Engineer: An arginine on one strand of the target, a DUF4286 domain-containing protein from Bacteroidota, meets our 93-residue minibinder with both its backbone and its side chain.

The target is: MVIYNVTTHVESSIEDSWLNWMKEKHLPEMLATKKFKAARIFKIISENDKGGVSYATQYHCDNRNSLEQYLNDFAVKLREDAVNKFGDRILSFRTELELIVQQP

The starting binder is: GEQELSRDEVLAELARVEAILEARPQPKAAVAAEAVRIIMAAARGAADRYRFLMDIDLDASEDVTGPLSLHIILKRFDGDRQVGRYELEIHIN

Modelled complex:
Amino acid sequence: MVIYNVTTHVESSIEDSWLNWMKEKHLPEMLATKKFKAARIFKIISENDKGGVSYATQYHCDNRNSLEQYLNDFAVKLREDAVNKFGDRILSFRTELELIVQQP
Amino acid sequence: GEQELSRDEVLAELARVEAILEARPQPKAAVAAEAVRIIMAAARGAADRYRFLMDIDLDASEDVTGPLSLHIILKRFDGDRQVGRYELEIHIN
Repeated sequence: MVIYNVTTHVESSIEDSWLNWMKEKHLPEMLATKKFKAARIFKIISENDKGGVSYATQYHCDNRNSLEQYLNDFAVKLREDAVNKFGDRILSFRTELELIVQQP
Repeated sequence: GEQELSRDEVLAELARVEAILEARPQPKAAVAAEAVRIIMAAARGAADRYRFLMDIDLDASEDVTGPLSLHIILKRFDGDRQVGRYELEIHIN
């Protein structure tokens, strides 16, 4: 199992708008690609956030090939939507996580 | 474009980008600099057998208060198998 993790730093002024857009539009569109089985958004708890708040959005992939297909076939268009709507008010840091251990 | 680089070359490029971001007054530049340091740590801590491919697209105005666009992708490979990917994207207007 691979998790595609997108950490987004969101300026405080657009936090509510960004969360609503994620919930109502972007997450559904990401799932509609059929490359991810699930998505979860976590708020990163921090006191020093430089005028914003960070969120981790975790997309669950069956395998690395599904993620590569998303990156090749869908990512450019879906990322353009984010840039067009939120422009210079977000920063994205994208990593990949592999499940190593799970306990109850 | 994407280039194969040694660990030292990756770290040198990331240090150059970090310095450019640190010279900027925007709070988001400081956030980006922290993300660059995370990528540097990943490169520094990687096993010696790993190969690195990196793509940096940086467009920064000479005026430190002006626009900056940065996109970094760092990939790590064990032979031909990709074993890691780090990506940072930021736009400052």

Analyst: That is target Arg94. The binder's third strand pairs with its strand, while the second helix covers target Leu91 and Phe93. Every structure and outcome here is a computed prediction, unconfirmed by experiment.

Engineer: Binder Glu89, on the third strand, forms a salt bridge with target Arg94 and a backbone hydrogen bond with Ser92. Is Glu89Leu bad news for binding?

Analyst: Yes, predicted binding suffers greatly. Leucine keeps the backbone bond but cannot pair with arginine's charge, which likely contributes.

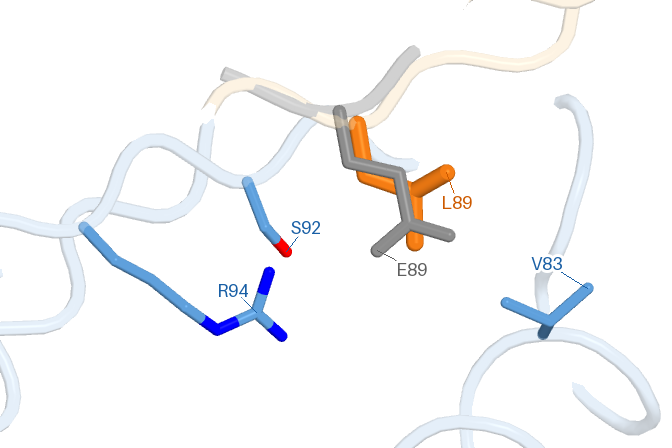
Glu89Leu is shown with the old side chain gray, the new one orange, and target Val83, Ser92 and Arg94 blue. These views use one predicted model apiece and draw its polar contacts as dashes; the description keeps to bonds found in a majority of the models.

Engineer: Does Glu89Tyr, replacing that same partner of target Arg94, make a weaker binder?

Analyst: Yes, much weaker in the prediction. Backbone pairing survives, but the salt bridge goes, and a new one between binder Arg85 and target Glu96 apparently cannot compensate.

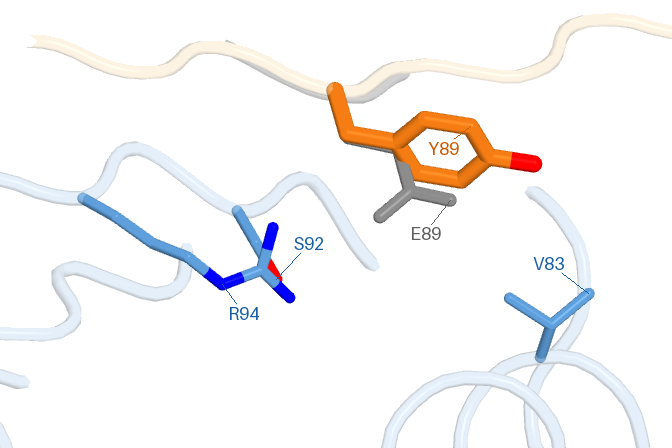
Glu89Tyr is shown with target Val83, Ser92 and Arg94.

Engineer: On the same strand, binder Tyr86 rests against target Thr95. Is Tyr86Asn with Glu89Met an upgrade over the running best?

Analyst: No, it's a predicted downgrade. Asparagine only grazes target Phe93, Arg94 and Thr95, and methionine retains just the backbone bond. Lost packing or lost charge could be responsible.

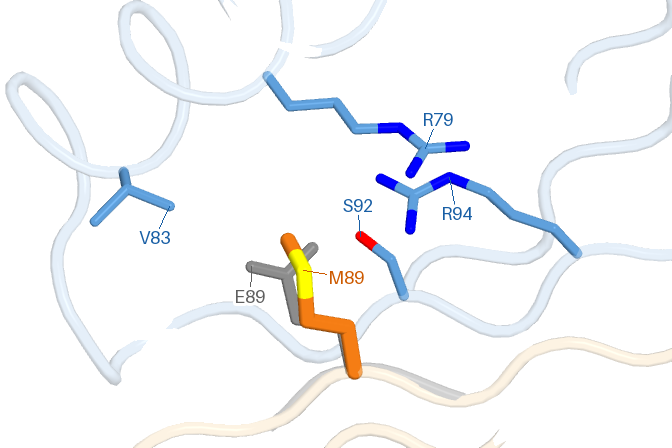
Glu89Met is shown with target Arg79, Val83, Ser92 and Arg94.

Engineer: In the second helix, binder Pro27 touches target Lys50, while binder Lys28 touches target Leu91 and bonds to Asp88's backbone. Can Pro27Ile with Lys28Gln be regarded as beneficial?

Analyst: No, the pair is predicted to be detrimental. Isoleucine merely brushes target Gly51, and binder Ala30 also leaves target Lys50. Glutamine bonds to target Glu11 and Asp88 but loses Leu91. Reduced packing may explain it, though neither replacement is isolated.

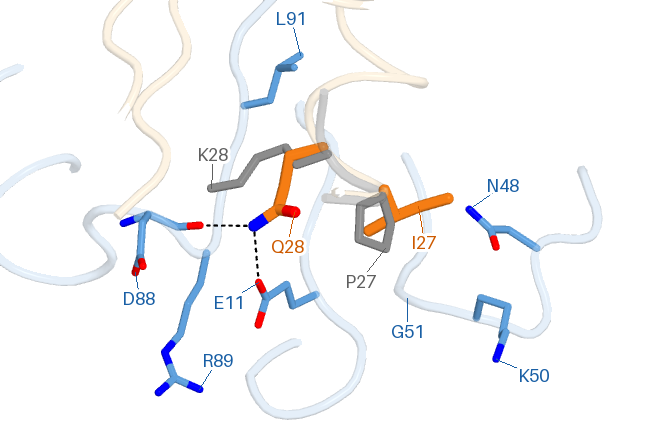
Pro27Ile and Lys28Gln are shown with target residues including Glu11, Lys50, Gly51, Asp88 and Leu91.

Engineer: Binder His71, on the second strand, skims target Arg79 and Arg94. Binder Arg85 lies against target Leu71 and Glu96, near the similarly charged Arg79. Is His71Asn with Arg85Glu bad news?

Analyst: Yes, modelled binding suffers. Asparagine makes no lasting contact, and the new glutamate sits near target Glu96, possibly trading one repulsion for another. Binder Lys28 gains a salt bridge to target Glu11, so the effects are mixed and blame is uncertain.

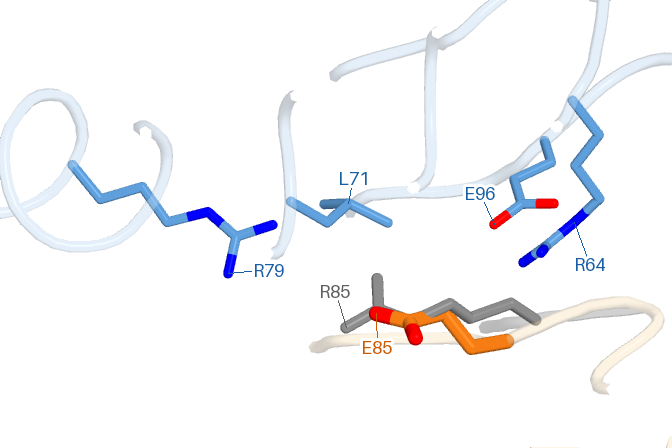
Arg85Glu is shown with target Arg64, Leu71, Arg79 and Glu96.

Engineer: Binder Glu87 forms salt bridges with target Arg79 and Arg94, also packing against the latter and pairing with its backbone. Does Glu87Gln weaken the binder?

Analyst: Yes, it is predicted to be weaker. Glutamine preserves the packing and backbone bond without the salt bridges. Charge here seems to matter, even though binder Glu89 picks up target Arg79.

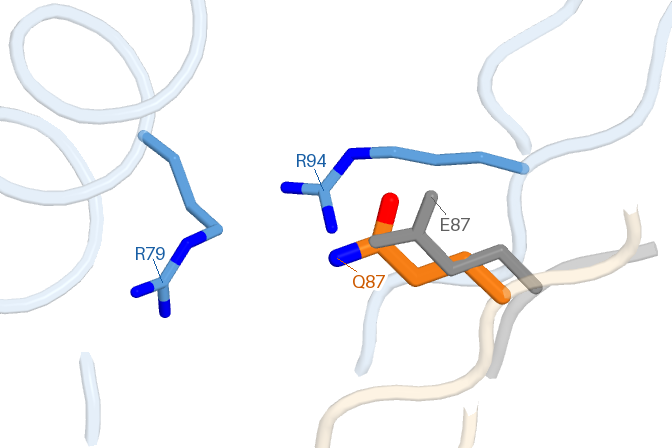
Glu87Gln is shown with target Arg79 and Arg94.

Engineer: Is Glu89Gln, which neutralizes the other partner of target Arg94, an upgrade?

Analyst: No, it's a sideways move for predicted binding, and is not kept. Glutamine holds the backbone pairing and hydrogen-bonds to target Arg94, suggesting that a neutral polar contact can suffice here.

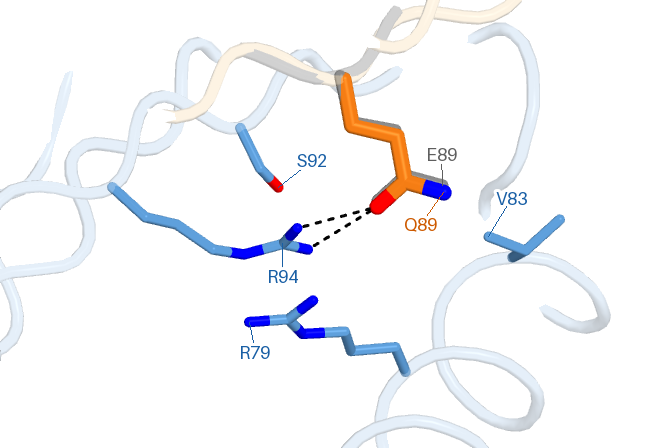
Glu89Gln is shown with target Arg79, Val83, Ser92 and Arg94.

Engineer: Binder Ile38, in the helix, leans on target Phe93. Is Ile38Met beneficial alongside Glu87Ser, which removes an acid facing the arginines?

Analyst: No, it is predicted to be highly detrimental. The binder cannot be placed reliably on the target, so there are no contacts to explain the result.

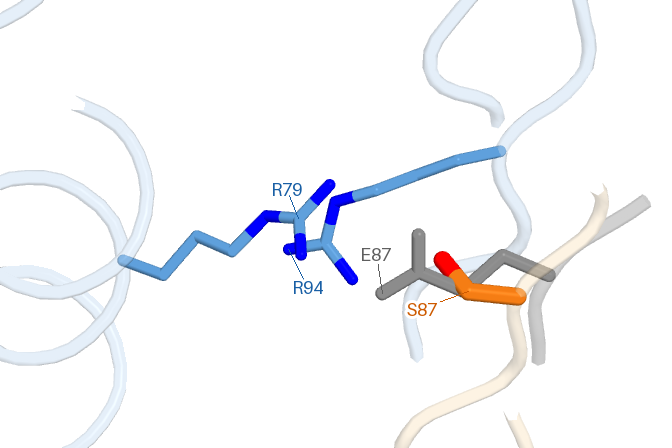
Glu87Ser is shown with target Arg79 and Arg94.

Engineer: Real talk, is replacing that salt-bridging glutamate alone, with Glu87Val, bad news?

Analyst: Yes, computed binding suffers badly. Valine keeps only the backbone bond. Unlike glutamine, it loses the packing against target Arg94 as well as the charge, which may explain the larger drop.

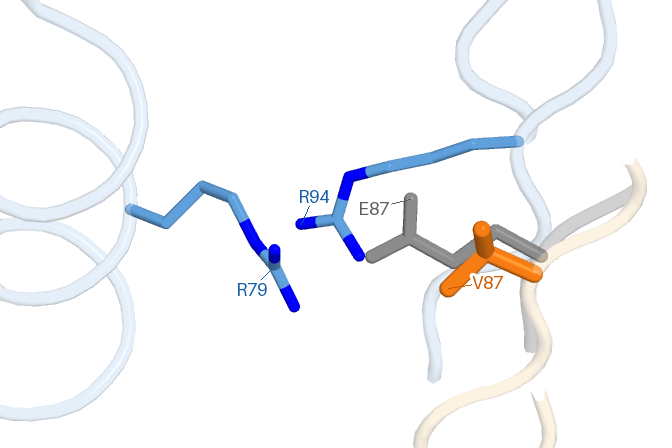
Glu87Val is shown with target Arg79 and Arg94.

Engineer: Binder Arg85 touches target Leu71 and Glu96, and its neighbour Tyr86 touches target Thr95. Does Arg85Tyr with Tyr86Leu make a weaker binder?

Analyst: Yes, weaker as modelled. Leucine reaches target Phe93 as well as Thr95, but the new tyrosine retains only Glu96. Losing target Leu71 may matter, though the replacements cannot be separated.

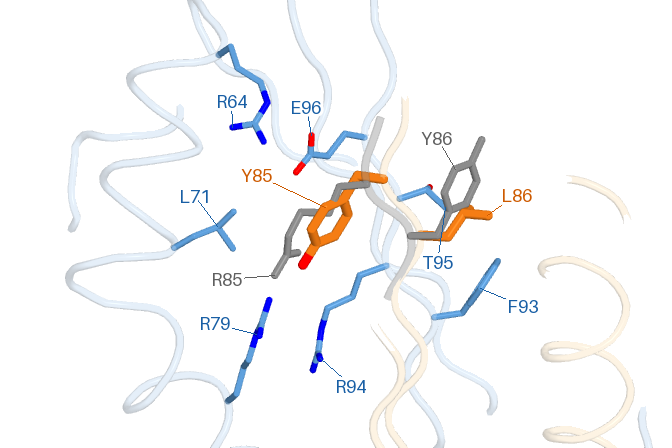
Arg85Tyr and Tyr86Leu are shown with target residues including Leu71, Phe93, Thr95 and Glu96.

Engineer: Glu89Ala trims a side chain that reaches target Arg94. Is it an upgrade?

Analyst: No, a predicted downgrade, probably from the missing salt bridge, since backbone pairing persists. The loss is milder than with leucine or tyrosine, so bulk without a bond to the arginine may cost extra.

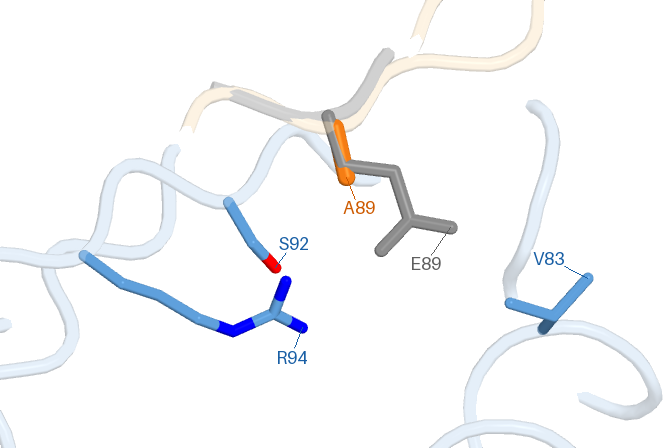
Glu89Ala is shown with target Val83, Ser92 and Arg94.

Engineer: Binder Leu88, between the glutamates, nestles against target Leu91 and Phe93. Is Leu88Ser beneficial for engaging the target?

Analyst: No, strongly detrimental by prediction. Serine touches only target Phe93, and binder Glu87 loses its salt bridge to target Arg94. A small polar group probably covers this hydrophobic patch poorly.

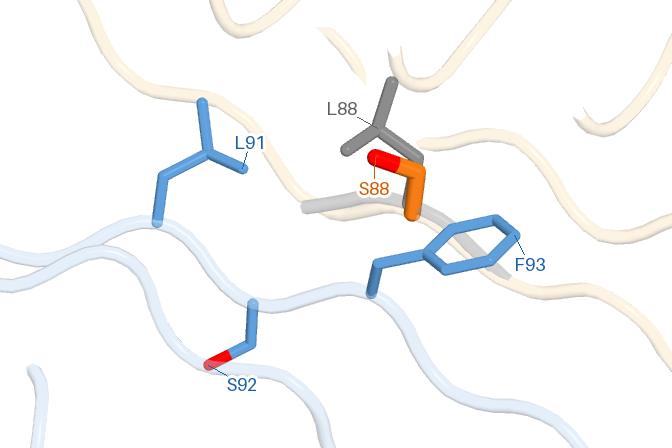
Leu88Ser is shown with target Leu91, Ser92 and Phe93.

Engineer: Binder Val31, in the helix, contacts target His9, Lys50 and Leu91. Binder Ile90, on the strand, shares that leucine. Is Val31Gln with Ile90Tyr bad news?

Analyst: No, it's neutral news for predicted binding, and the start remains the running best. Glutamine hydrogen-bonds to target His9 but gives up the other contacts, while tyrosine stays on target Leu91. Gains and losses may cancel.

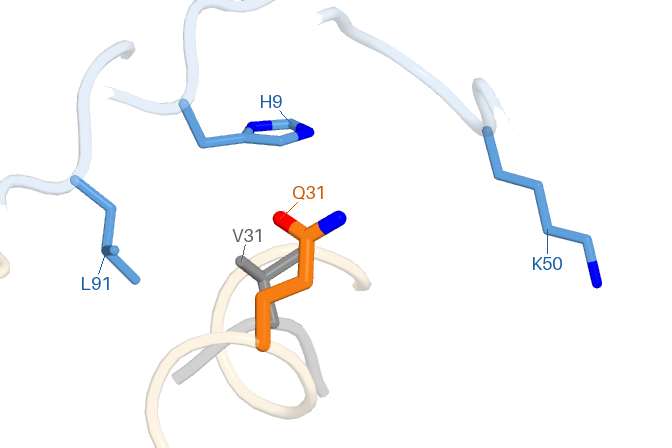
Val31Gln is shown with target His9, Lys50 and Leu91.

Engineer: Binder Glu34, in the helix, forms a salt bridge with target Lys50. Does Glu34Asp weaken the binder when combined with Leu88Tyr at the hydrophobic patch?

Analyst: Yes, the expected binding is far weaker, and no dependable arrangement emerges. A shorter acid or a crowded ring could be responsible, but contacts cannot tell us.

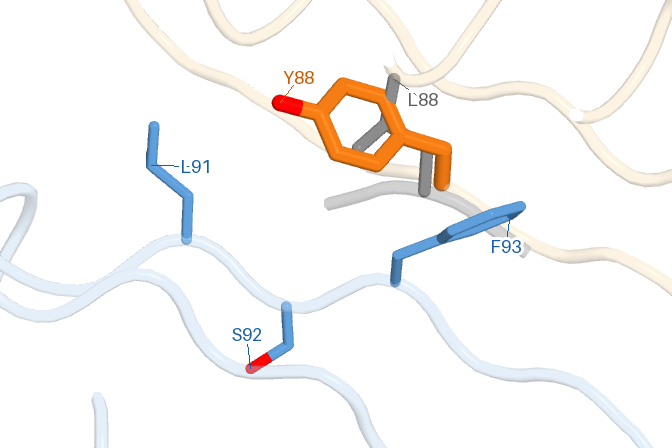
Leu88Tyr is shown with target Leu91, Ser92 and Phe93.

Engineer: Asn93, at the binder's tail, rests against target Asp88 in a loop. Is Asn93Ser an upgrade?

Analyst: Yes, it's a predicted upgrade and becomes the running best. Serine keeps the contact and adds a hydrogen bond to target Asp88, plausibly because a hydroxyl suits that carboxylate. Binder His71 and Glu89 also engage target Arg79, which may help.

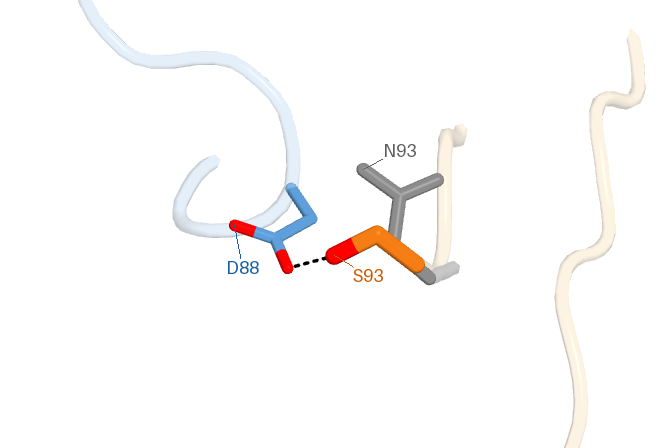
Asn93Ser is shown with target Asp88.

Engineer: Binder Glu89 now bridges target Arg79 and Arg94, and binder Ile38 still meets target Phe93. Can Ile38Leu with Glu89Leu be called beneficial?

Analyst: No, it is very detrimental to computed binding. Binder Leu38 keeps its contact, but Leu89 forms no salt bridges, and binder Glu87 loses its bridge to target Arg94. The earlier design with Glu89Leu alone points to that replacement.

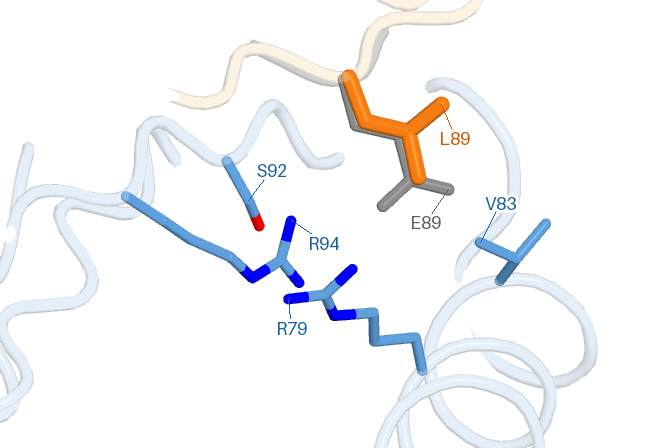
Glu89Leu is shown with target Arg79, Val83, Ser92 and Arg94.

Engineer: Glu87Asp with Glu89Asp shortens both acids facing the target arginines. Is that bad news?

Analyst: Yes, predicted binding suffers. Both aspartates still bridge to target Arg94, while Arg79 switches to binder Asp87 and loses binder His71. The contacts don't clearly explain the drop, though glutamate's reach may allow better geometry.

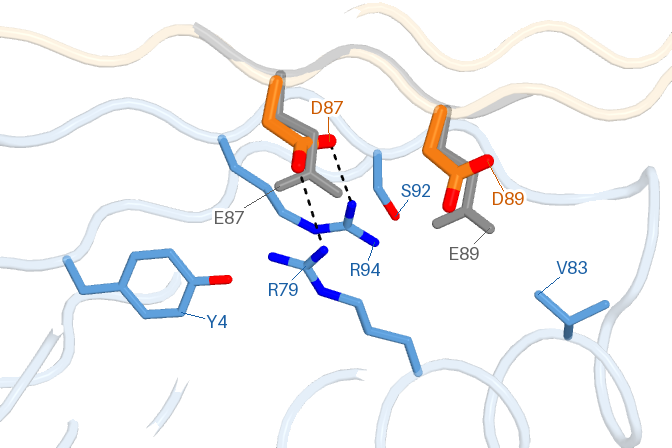
Glu87Asp and Glu89Asp are shown with target Tyr4, Arg79, Val83, Ser92 and Arg94.

Engineer: Binder Lys28 and Ile90 both touch target Leu91, and the lysine bonds to target Asp88's backbone. Does Lys28Leu with Ile90Val make a weaker binder?

Analyst: No, a stronger one by prediction, and both join Asn93Ser in the running best. Leucine settles against the target's own Ile90, while valine stays on target Leu91. The new hydrophobic contact may help, but neither replacement can take sole credit.

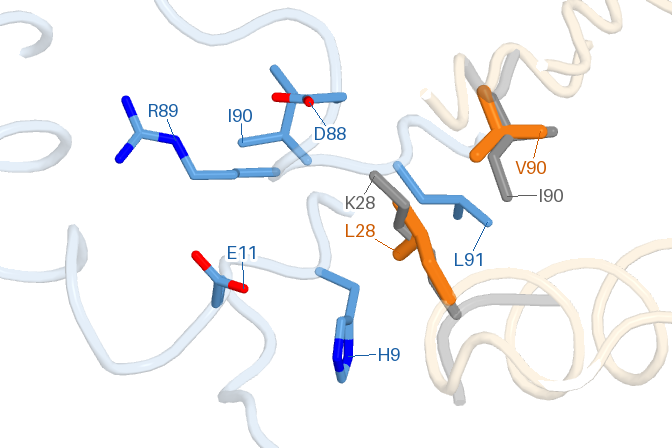
Lys28Leu and Ile90Val are shown with target residues including Asp88, Ile90 and Leu91.

Engineer: Binder Ile39, in the helix, sits against target Phe93. Is Ile39Tyr an upgrade over the running best?

Analyst: No, it's a large predicted downgrade. Tyrosine still touches target Phe93, but binder Ala35 no longer does, suggesting that the larger ring disturbs a close fit.

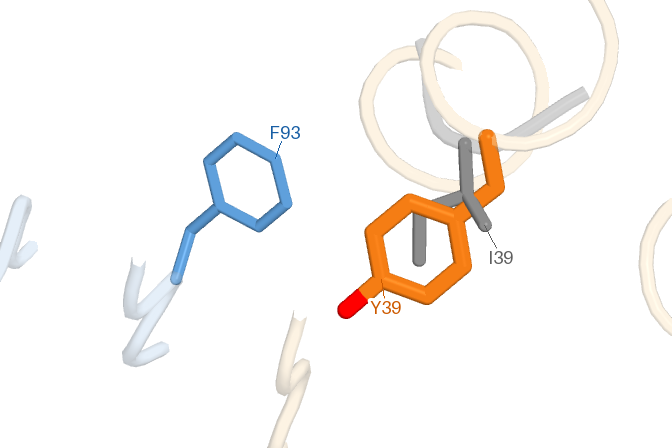
Ile39Tyr is shown with target Phe93.

Engineer: Which design ranks highest overall?

Analyst: The one carrying Lys28Leu, Ile90Val and Asn93Ser. It is predicted to bind far better than the start, with a confidently modelled interface.

Its sequence is: GEQELSRDEVLAELARVEAILEARPQPLAAVAAEAVRIIMAAARGAADRYRFLMDIDLDASEDVTGPLSLHIILKRFDGDRQVGRYELEVHIS

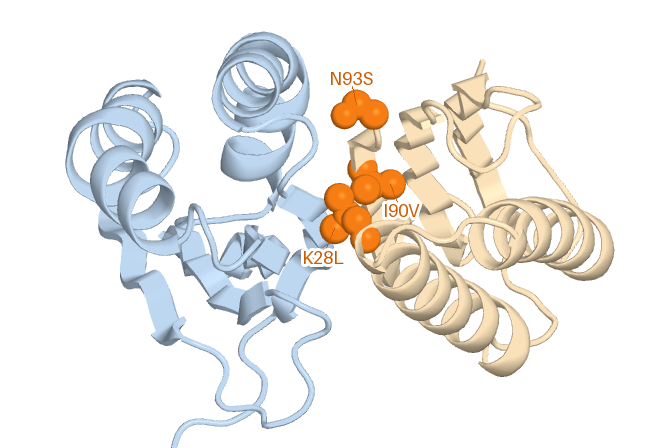
The final complex is shown with the target pale blue, the binder pale orange, and side chains that differ from the start as orange spheres.

Engineer: So what does this target want from a binder?

Analyst: The predictions favor a strand paired with the backbone of target Ser92 and Arg94, offering long polar side chains to Arg79 and Arg94: glutamate at binder position 87, and glutamate or glutamine at 89. They favor covering target Leu91 and Phe93 with binder Leu88 and aliphatic helix residues, notably Ile39. At the edge, they prefer binder Ser93 beside target Asp88, and binder Leu28 and Val90 together.

On the binder, they argue against removing the charge at 87, putting nonpolar or aromatic groups at 89, shortening both acids, shrinking 88 to serine, or enlarging 39 to tyrosine.